Nanobody design against a Lachnospiraceae DUF4176 protein

The surface that the nanobody covered on this DUF4176 domain-containing protein from Lachnospiraceae was mostly loops and strands, with methionines and leucines lying among polar and acidic residues. All structures and binding effects described here were computed, and none was measured.

Target sequence: MNDNYLKLGSVFMQKTPNTMPLMVVGYLPVHPDTEEMYDYLVVLYPQGWISENSLLMIDHEEVGEVLFGGYFDEKTDEVMSKIQALE

Starting nanobody: QVQLVESGGGLVQAGGSLRLSCAASGFTSGIVGVYWYRQAPGKEREWVAAIFTFTDETRYADSVKGRFTISRDNAKNTVYLQMNSLKPEDTAVYYCNVEDTPERYKLTHYWGQGTQVTVSA

The two are predicted to dock like this:
């Protein structure tokens, strides 16, 4: 397990470089059809949520180069601790 | 059923040009990007070019920048790779790859069978 979850608003490339970049918008989503839990809820970058096709669920193992680390403050640290405890 | 068919490969002398096509057949929806890859004998497959469908942004590997141009024709559901000033090191099998969202929350990659490009000195 990776203890260094990306923060909300982080923008990253997938492990396969030079493919569609993604932006973190949520944590620990559960797929409504398969009931599988993932690490992140993400949107396509730069367009964001234009349609249902824009919203994806992925695991941290698929994160490649991080282009932007997102906003953070004390509230971010508290949320990260709670997410790690749920794993 | 979704299929990708590459065409336009062949034998060409150094300095020449080729235009590769990637035609999608069947139904593809939610295409987010189309990519070209190539694999030379004894080497790993490498990324060559990308076009992102919402922005029409294009990107190229350093080794082909200025010589290759990726483009698409939505009416024909086809992506092209114009290859100019070809060099022997461009010799490879070229693969088309489509990144699509055929079901909710998942990206899926579709691959073509490849088309051979051979550049002679």
């Amino acid at each position: 397990m990776n203890d260094n979850y990306l923060k909300l608003g982080s923008v990253f490339m997938q492990k396969t470089p030079n493919t569609m970049p993604l932006m973190v918008v949520g944590y620990l989503p559960v797929h409504p059809d398969t009931e599988e839990m993932y690490d992140y809820l993400v949107v396509l970058y730069p367009q964001g949520w234009i349609s249902e096709n824009s919203l994806l669920m992925i695991d941290h193992e698929e994160v490649g180069e991080v282009l932007f680390g997102g906003y953070f403050d004390e509230k971010t640290d508290e949320v990260m601790s709670k997410i790690q405890a749920l794993e | 059923q979704v299929q990708l068919v590459e065409s336009g490969g062949g034998l060409v002398q150094a300095g020449g040009s080729l235009r590769l096509s990637c035609a999608a057949s069947g139904f593809t929806s939610g295409i987010v990007g189309v990519y070209w890859y190539r694999q030379a004998p004894g080497k790993e497959r490498e990324w060559v070019a990308a076009i992102f469908t919402f922005t029409d942004e294009t990107r190229y590997a350093d080794s082909v920048k200025g010589r290759f141009t990726i483009s698409r024709d939505n009416a024909k559901n086809t992506v092209y790779l114009q290859m100019n000033s070809l060099k022997p090191e461009d010799t490879a099998v070229y693969y088309c790859n489509v990144e699509d969202t055929p079901e909710r929350y998942k990206l899926t990659h579709y691959w073509g069978q490849g088309t051979q490009v051979t550049v002679s000195a």

Numbering runs sequentially along each chain rather than following an antibody scheme. Every swap was made in the binder, on the best design so far, called the baseline.

Variant 1. Y105F and L107F, both in CDR3, together underperformed the starting design in silico. Phe105 kept the backbone hydrogen bond to target Met57 and most of its packing, but lost target Leu56. Phe107 reached beyond Leu56 to target Gln14, Leu22 and Leu44. Meanwhile, binder Tyr35 lost its hydrogen bond to the target's Met20 backbone, which may have offset the added packing. Neither swap could be blamed individually.

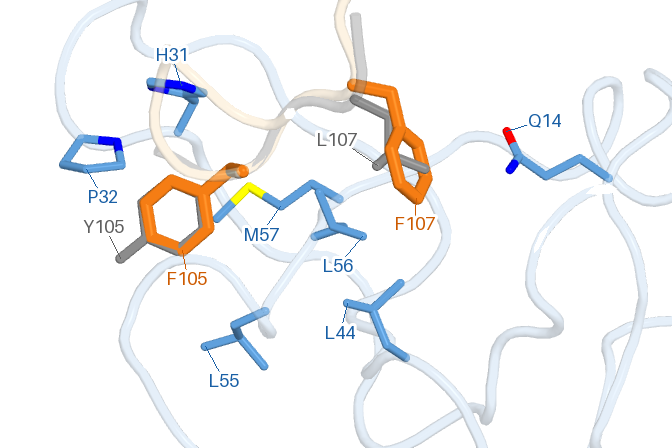
Y105F and L107F near target Gln14, Leu44, Leu56 and Met57, with old side chains gray, new ones orange and target residues blue. Throughout, dashed lines are the polar contacts of just the one model drawn; the description keeps to bonds found in a majority of the models.

Variant 2. Y35F in CDR1 was predicted to be deleterious. Tyr35 had rested against target Thr19 and hydrogen-bonded to the Met20 backbone. With phenylalanine, the complex could not be modelled reliably. Since only the hydroxyl was removed, that bond probably helped to position the binder.

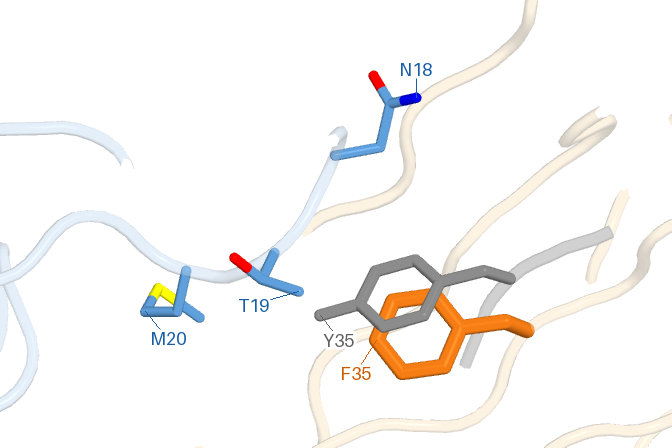
Y35F beside target Asn18, Thr19 and Met20.

Variant 3. With F54M in CDR2, predicted binding was weaker. Phe54 had lain against target Gln47 and Ile50, and methionine left the binder's placement uncertain. A flexible hydrophobic chain may be a poor substitute for a flat ring here.

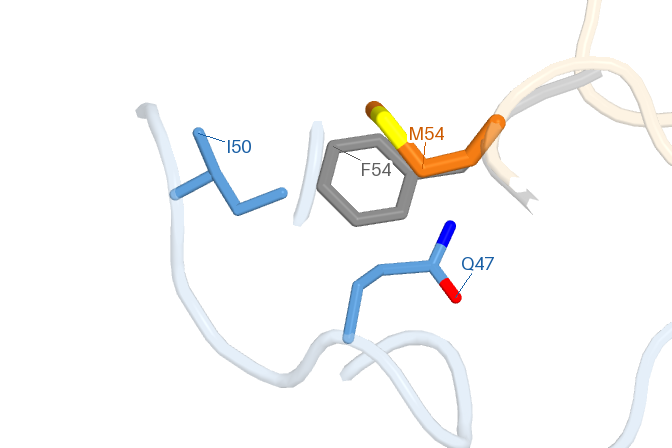
F54M with target Gln47 and Ile50.

Variant 4. Y35W was predicted to bind far worse, and no dependable model of the complex emerged. Tryptophan can donate a hydrogen bond, but its bulkier ring presumably could not reproduce tyrosine's fit against target Thr19 and the Met20 backbone.

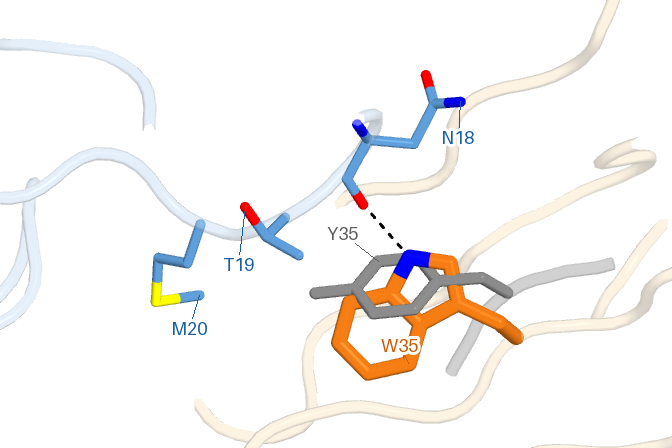
Y35W next to target Asn18, Thr19 and Met20.

Variant 5. F52V in CDR2 underperformed in silico. Phenylalanine had covered target Thr19 and Met20, whereas the shorter valine reached only Met20. Binder Tyr37 gained a hydrogen bond to the target's Pro17 backbone, but this apparently did not make up for the lost coverage.

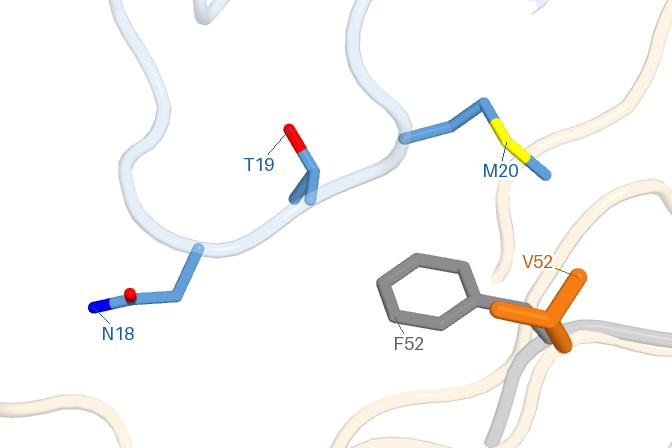
F52V alongside target Asn18, Thr19 and Met20.

Variant 6. P102G in CDR3 was predicted to bind far better and became the baseline. Neither proline nor glycine made steady contact with the target. Elsewhere, binder Glu99 gained packing against target Met20, while binder Val32 lost target Leu44. These small shifts did not explain so large a gain. Glycine may have let CDR3 adopt a backbone shape that proline had restricted.

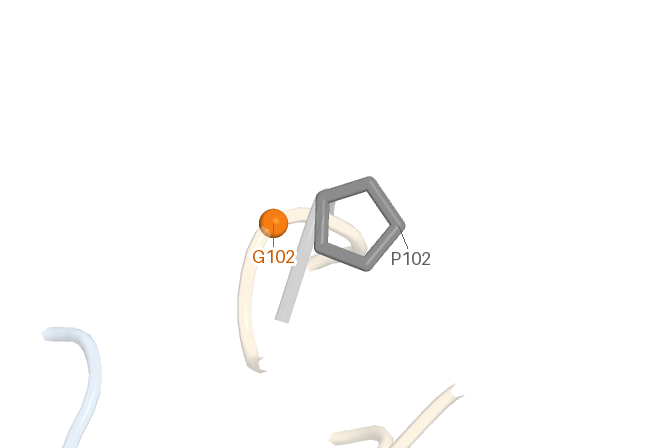
P102G, with no target residue close enough to be drawn.

Variant 7. Combining F54L with R104D in CDR3 made predicted binding much weaker than the P102G baseline's. Leu54 kept target Gln47 but lost Ile50. Arg104 had formed a salt bridge with target Asp33, whereas Asp104 engaged only His31 and brought a like charge near Asp33. Binder Glu99 and Thr101 also lost packing, though Val32 regained target Leu44. Either swap could have contributed.

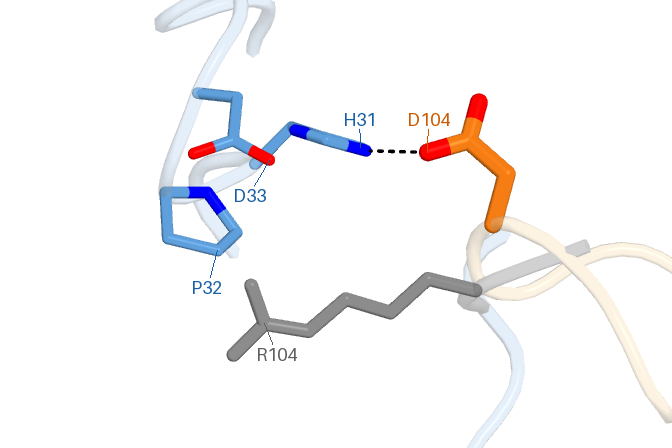
R104D near target His31, Pro32 and Asp33.

Variant 8. The pair F54H and Y105R was predicted to be strongly deleterious. The binder could not be placed with confidence, so the new contacts were unknown. Both swaps put more polar side chains where rings had packed, Phe54 against target Gln47 and Ile50, and Tyr105 against target His31, Pro32, Leu55 and Met57.

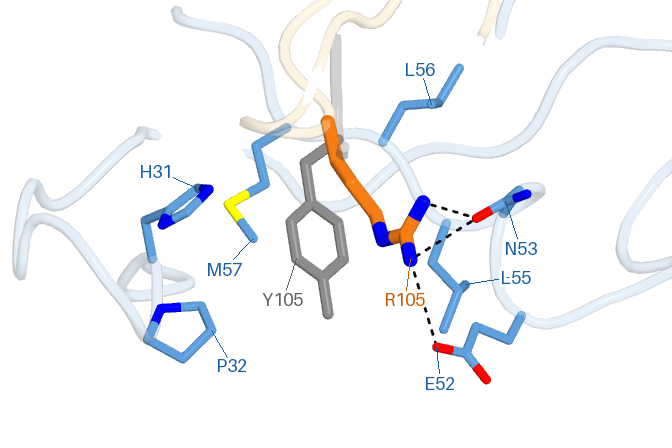
Y105R among target His31, Pro32, Leu55 and Met57.

Variant 9. E99R and Y105P, both in CDR3, underperformed badly in silico and gave no trustworthy complex. In the baseline, Glu99 had hydrogen-bonded to target Gln14 and the Met20 backbone, and arginine reversed its charge. Proline removed the Tyr105 ring and, lacking an amide hydrogen, may have disrupted backbone pairing with target Met57. The two effects could not be separated.

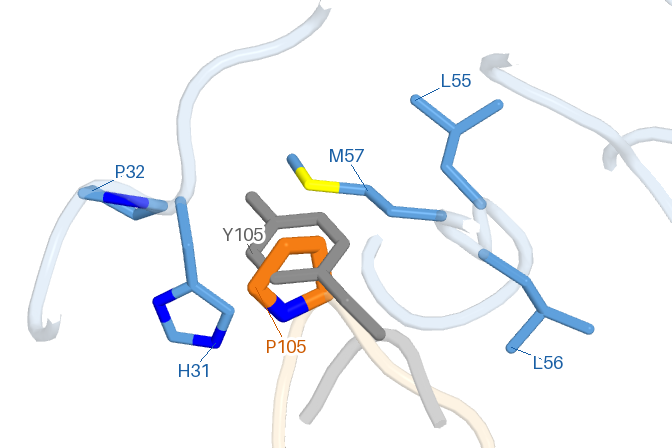
Y105P with target His31, Pro32, Leu55, Leu56 and Met57.

Variant 10. Predicted binding was much weaker with Y35Q. Glutamine only grazed target Pro17, Asn18 and Thr19, without tyrosine's bond to the Met20 backbone, and binder Val32 and Glu99 both lost their packing on Met20. Taken with the phenylalanine and tryptophan results, this suggested that the site needed both tyrosine's ring and its hydroxyl.

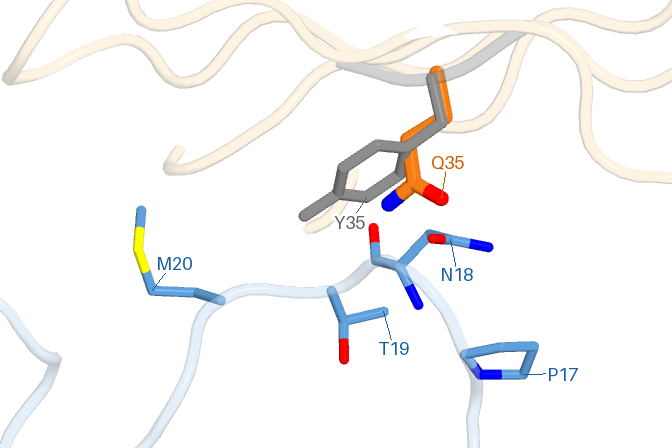
Y35Q beside target Pro17, Asn18, Thr19 and Met20.

Variant 11. K106R and L107F in CDR3 outperformed the baseline in silico, and both were carried forward with P102G. Lys106 had only brushed target Tyr38 and Leu56. Arg106 packed against Tyr38, hydrogen-bonded to the target's Met57 backbone and formed a salt bridge with its Glu62. Phe107 extended from Leu56 to target Gln14, Met20, Leu22 and Leu44, a largely hydrophobic patch suited to a broad ring, while binder Glu99 lost its packing on Met20. L107F had also been part of the unsuccessful first variant, and neither swap was tested alone, so the credit belonged to the pair.

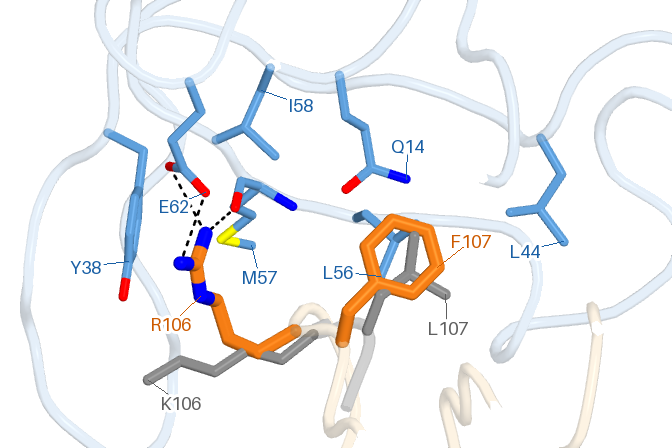
L107F and K106R with target Gln14, Tyr38, Leu44, Leu56, Met57 and Glu62.

Variant 12. Y105K with R106G was predicted to bind far worse than the new baseline, and the binder's position became uncertain. Lysine replaced a tyrosine that had packed broadly and, in this baseline, also hydrogen-bonded to target Glu52. Glycine removed the arginine that had reached target Tyr38, Met57 and Glu62. Losing two adjacent anchors probably unsettled CDR3.

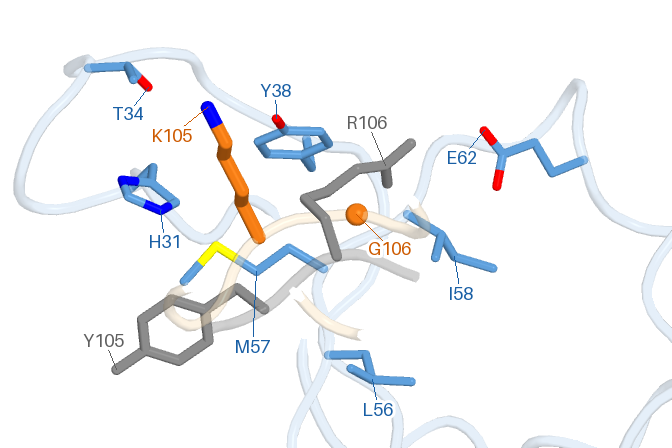
Y105K and R106G near target His31, Tyr38, Met57 and Glu62.

Variant 13. On its own, R104V was predicted to be strongly deleterious. Arg104 had by now formed salt bridges with both Asp33 and Glu52 of the target, as well as a backbone hydrogen bond to His31. Valine made only glancing contact with target His31, Glu52 and Asn53. Although binder Tyr105 gained a backbone bond to target Leu55, this acidic site appeared to need a long, positive side chain.

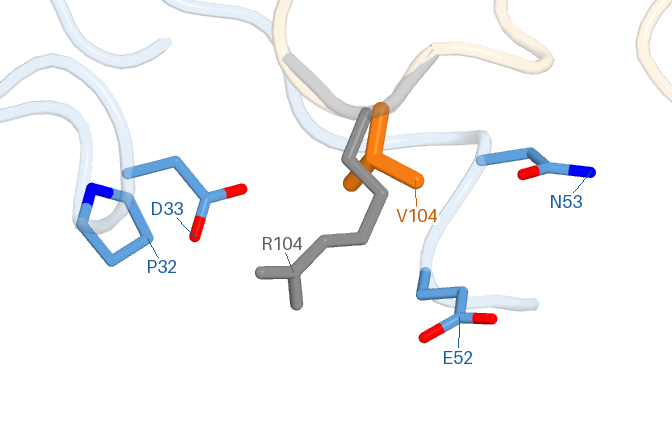
R104V near target Pro32, Asp33, Glu52 and Asn53.

Variant 14. F52W and Y105F together gave weaker predicted binding. Trp52 touched the same target residues as Phe52 had in this baseline: Thr19, Met20 and Pro21. Phe105 kept its packing and backbone pairing but lost the hydrogen bond to target Glu52, and binder Phe107 lost target Met20. The missing hydroxyl was a plausible cause, though tryptophan's bulk could not be ruled out.

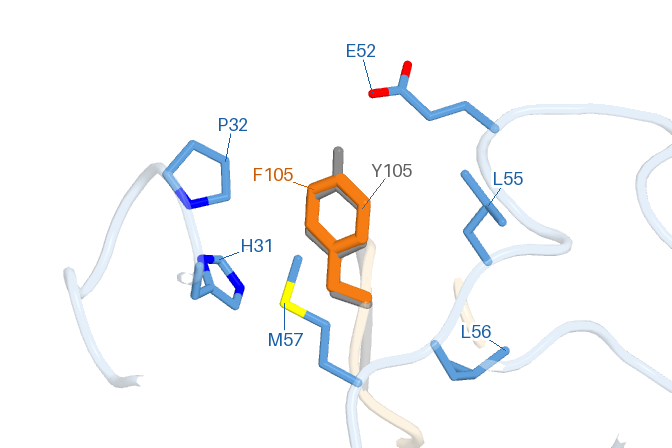
Y105F among target His31, Pro32, Glu52, Leu55 and Met57.

Variant 15. T101V in CDR3 underperformed by a wide margin in silico. Valine, similar in shape to threonine, kept the packing on target Asn53 and added Leu56, but could not hydrogen-bond to the Asn53 backbone. Binder Val32 and Glu99 also lost interactions with target Met20, and Arg104 lost its salt bridge to target Glu52. The threonine hydroxyl probably helped hold the loop in register.

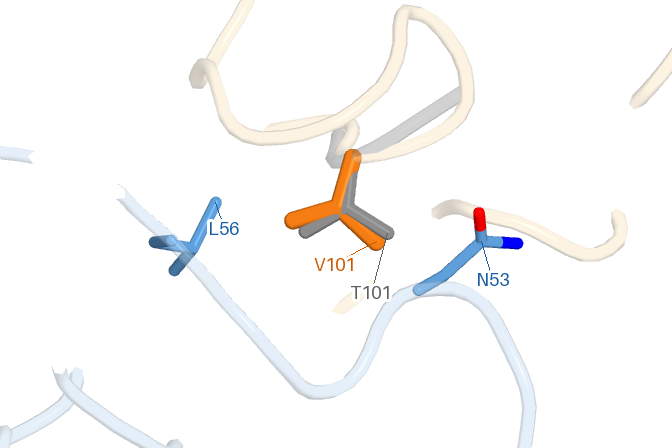
T101V with target Asn53 and Leu56.

Variant 16. The combination of F54W and R104S was predicted to bind much worse. Trp54 still lay against target Gln47 and Ile50. Ser104 kept the backbone bond to target His31 but neither salt bridge. Binder Val32, Tyr35 and Glu99 all lost interactions with target Met20. The loss of charge fitted the R104V result, but tryptophan may also have shifted the binder.

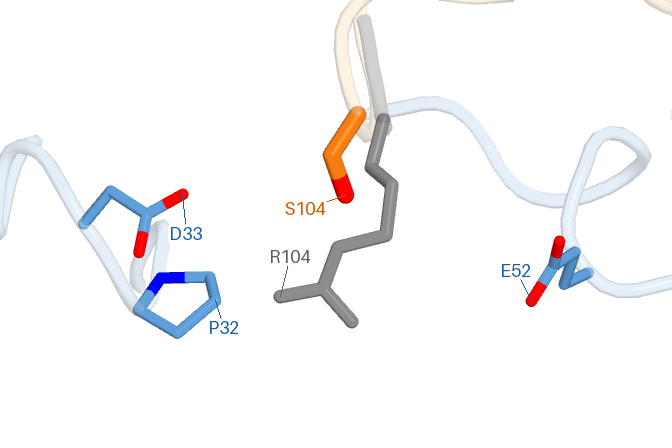
R104S near target Pro32, Asp33 and Glu52.

Variant 17. F54N made predicted binding far weaker. Asparagine packed against target Gln47 and hydrogen-bonded to it, but gave up Ile50, while binder Glu99 and Phe107 lost interactions with target Met20. The new polar bond seemed a poor exchange for a ring spanning both Gln47 and Ile50.

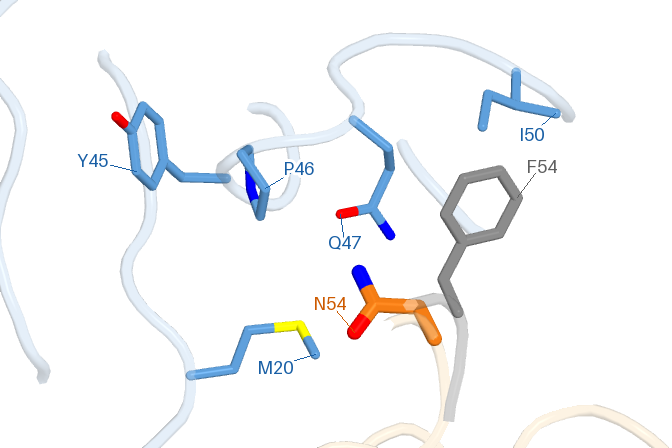
F54N with target Met20, Pro46, Gln47 and Ile50.

The best design overall was variant 11, carrying P102G, K106R and L107F. It far outperformed the starting nanobody in silico, and its interface was predicted with confidence.

Final nanobody: QVQLVESGGGLVQAGGSLRLSCAASGFTSGIVGVYWYRQAPGKEREWVAAIFTFTDETRYADSVKGRFTISRDNAKNTVYLQMNSLKPEDTAVYYCNVEDTGERYRFTHYWGQGTQVTVSA

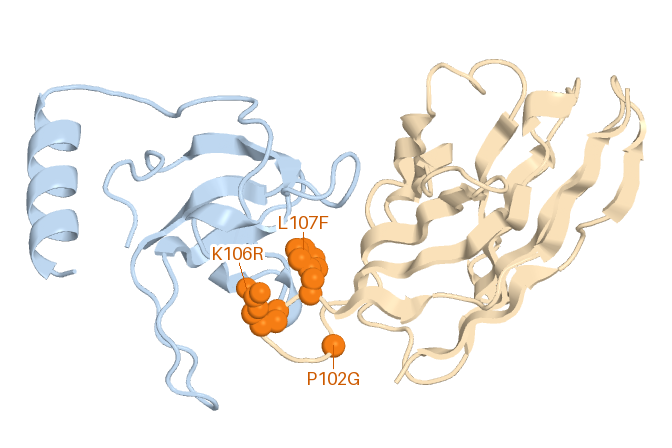
The final complex, with the target pale blue, the binder pale orange and side chains that differ from the start as orange spheres.

The predictions favored a binder that surrounded target Met20 and held the target's loops with closely fitting rings. Tyrosine at binder position 35 supplied both packing and a bond to the Met20 backbone. Phenylalanine suited position 52, against target Thr19 to Pro21, and position 54, across target Gln47 and Ile50. No variant replacing any of these three did better.

In CDR3, the predictions favored a hydroxyl at Thr101, flexible glycine at 102, and arginine at 104 to meet target Asp33 and Glu52. Support for the other positions came only from paired swaps: Glu99 bonding to target Gln14 and Met20, Tyr105 packing broadly and pairing with the Met57 backbone, Arg106 reaching target Glu62, and Phe107 covering the target's leucine patch. The changes to avoid, on these predictions, were removing hydroxyls that bond to the target backbone, losing the positive charge at 104, and trading the fitted rings for smaller, more flexible or bulkier side chains.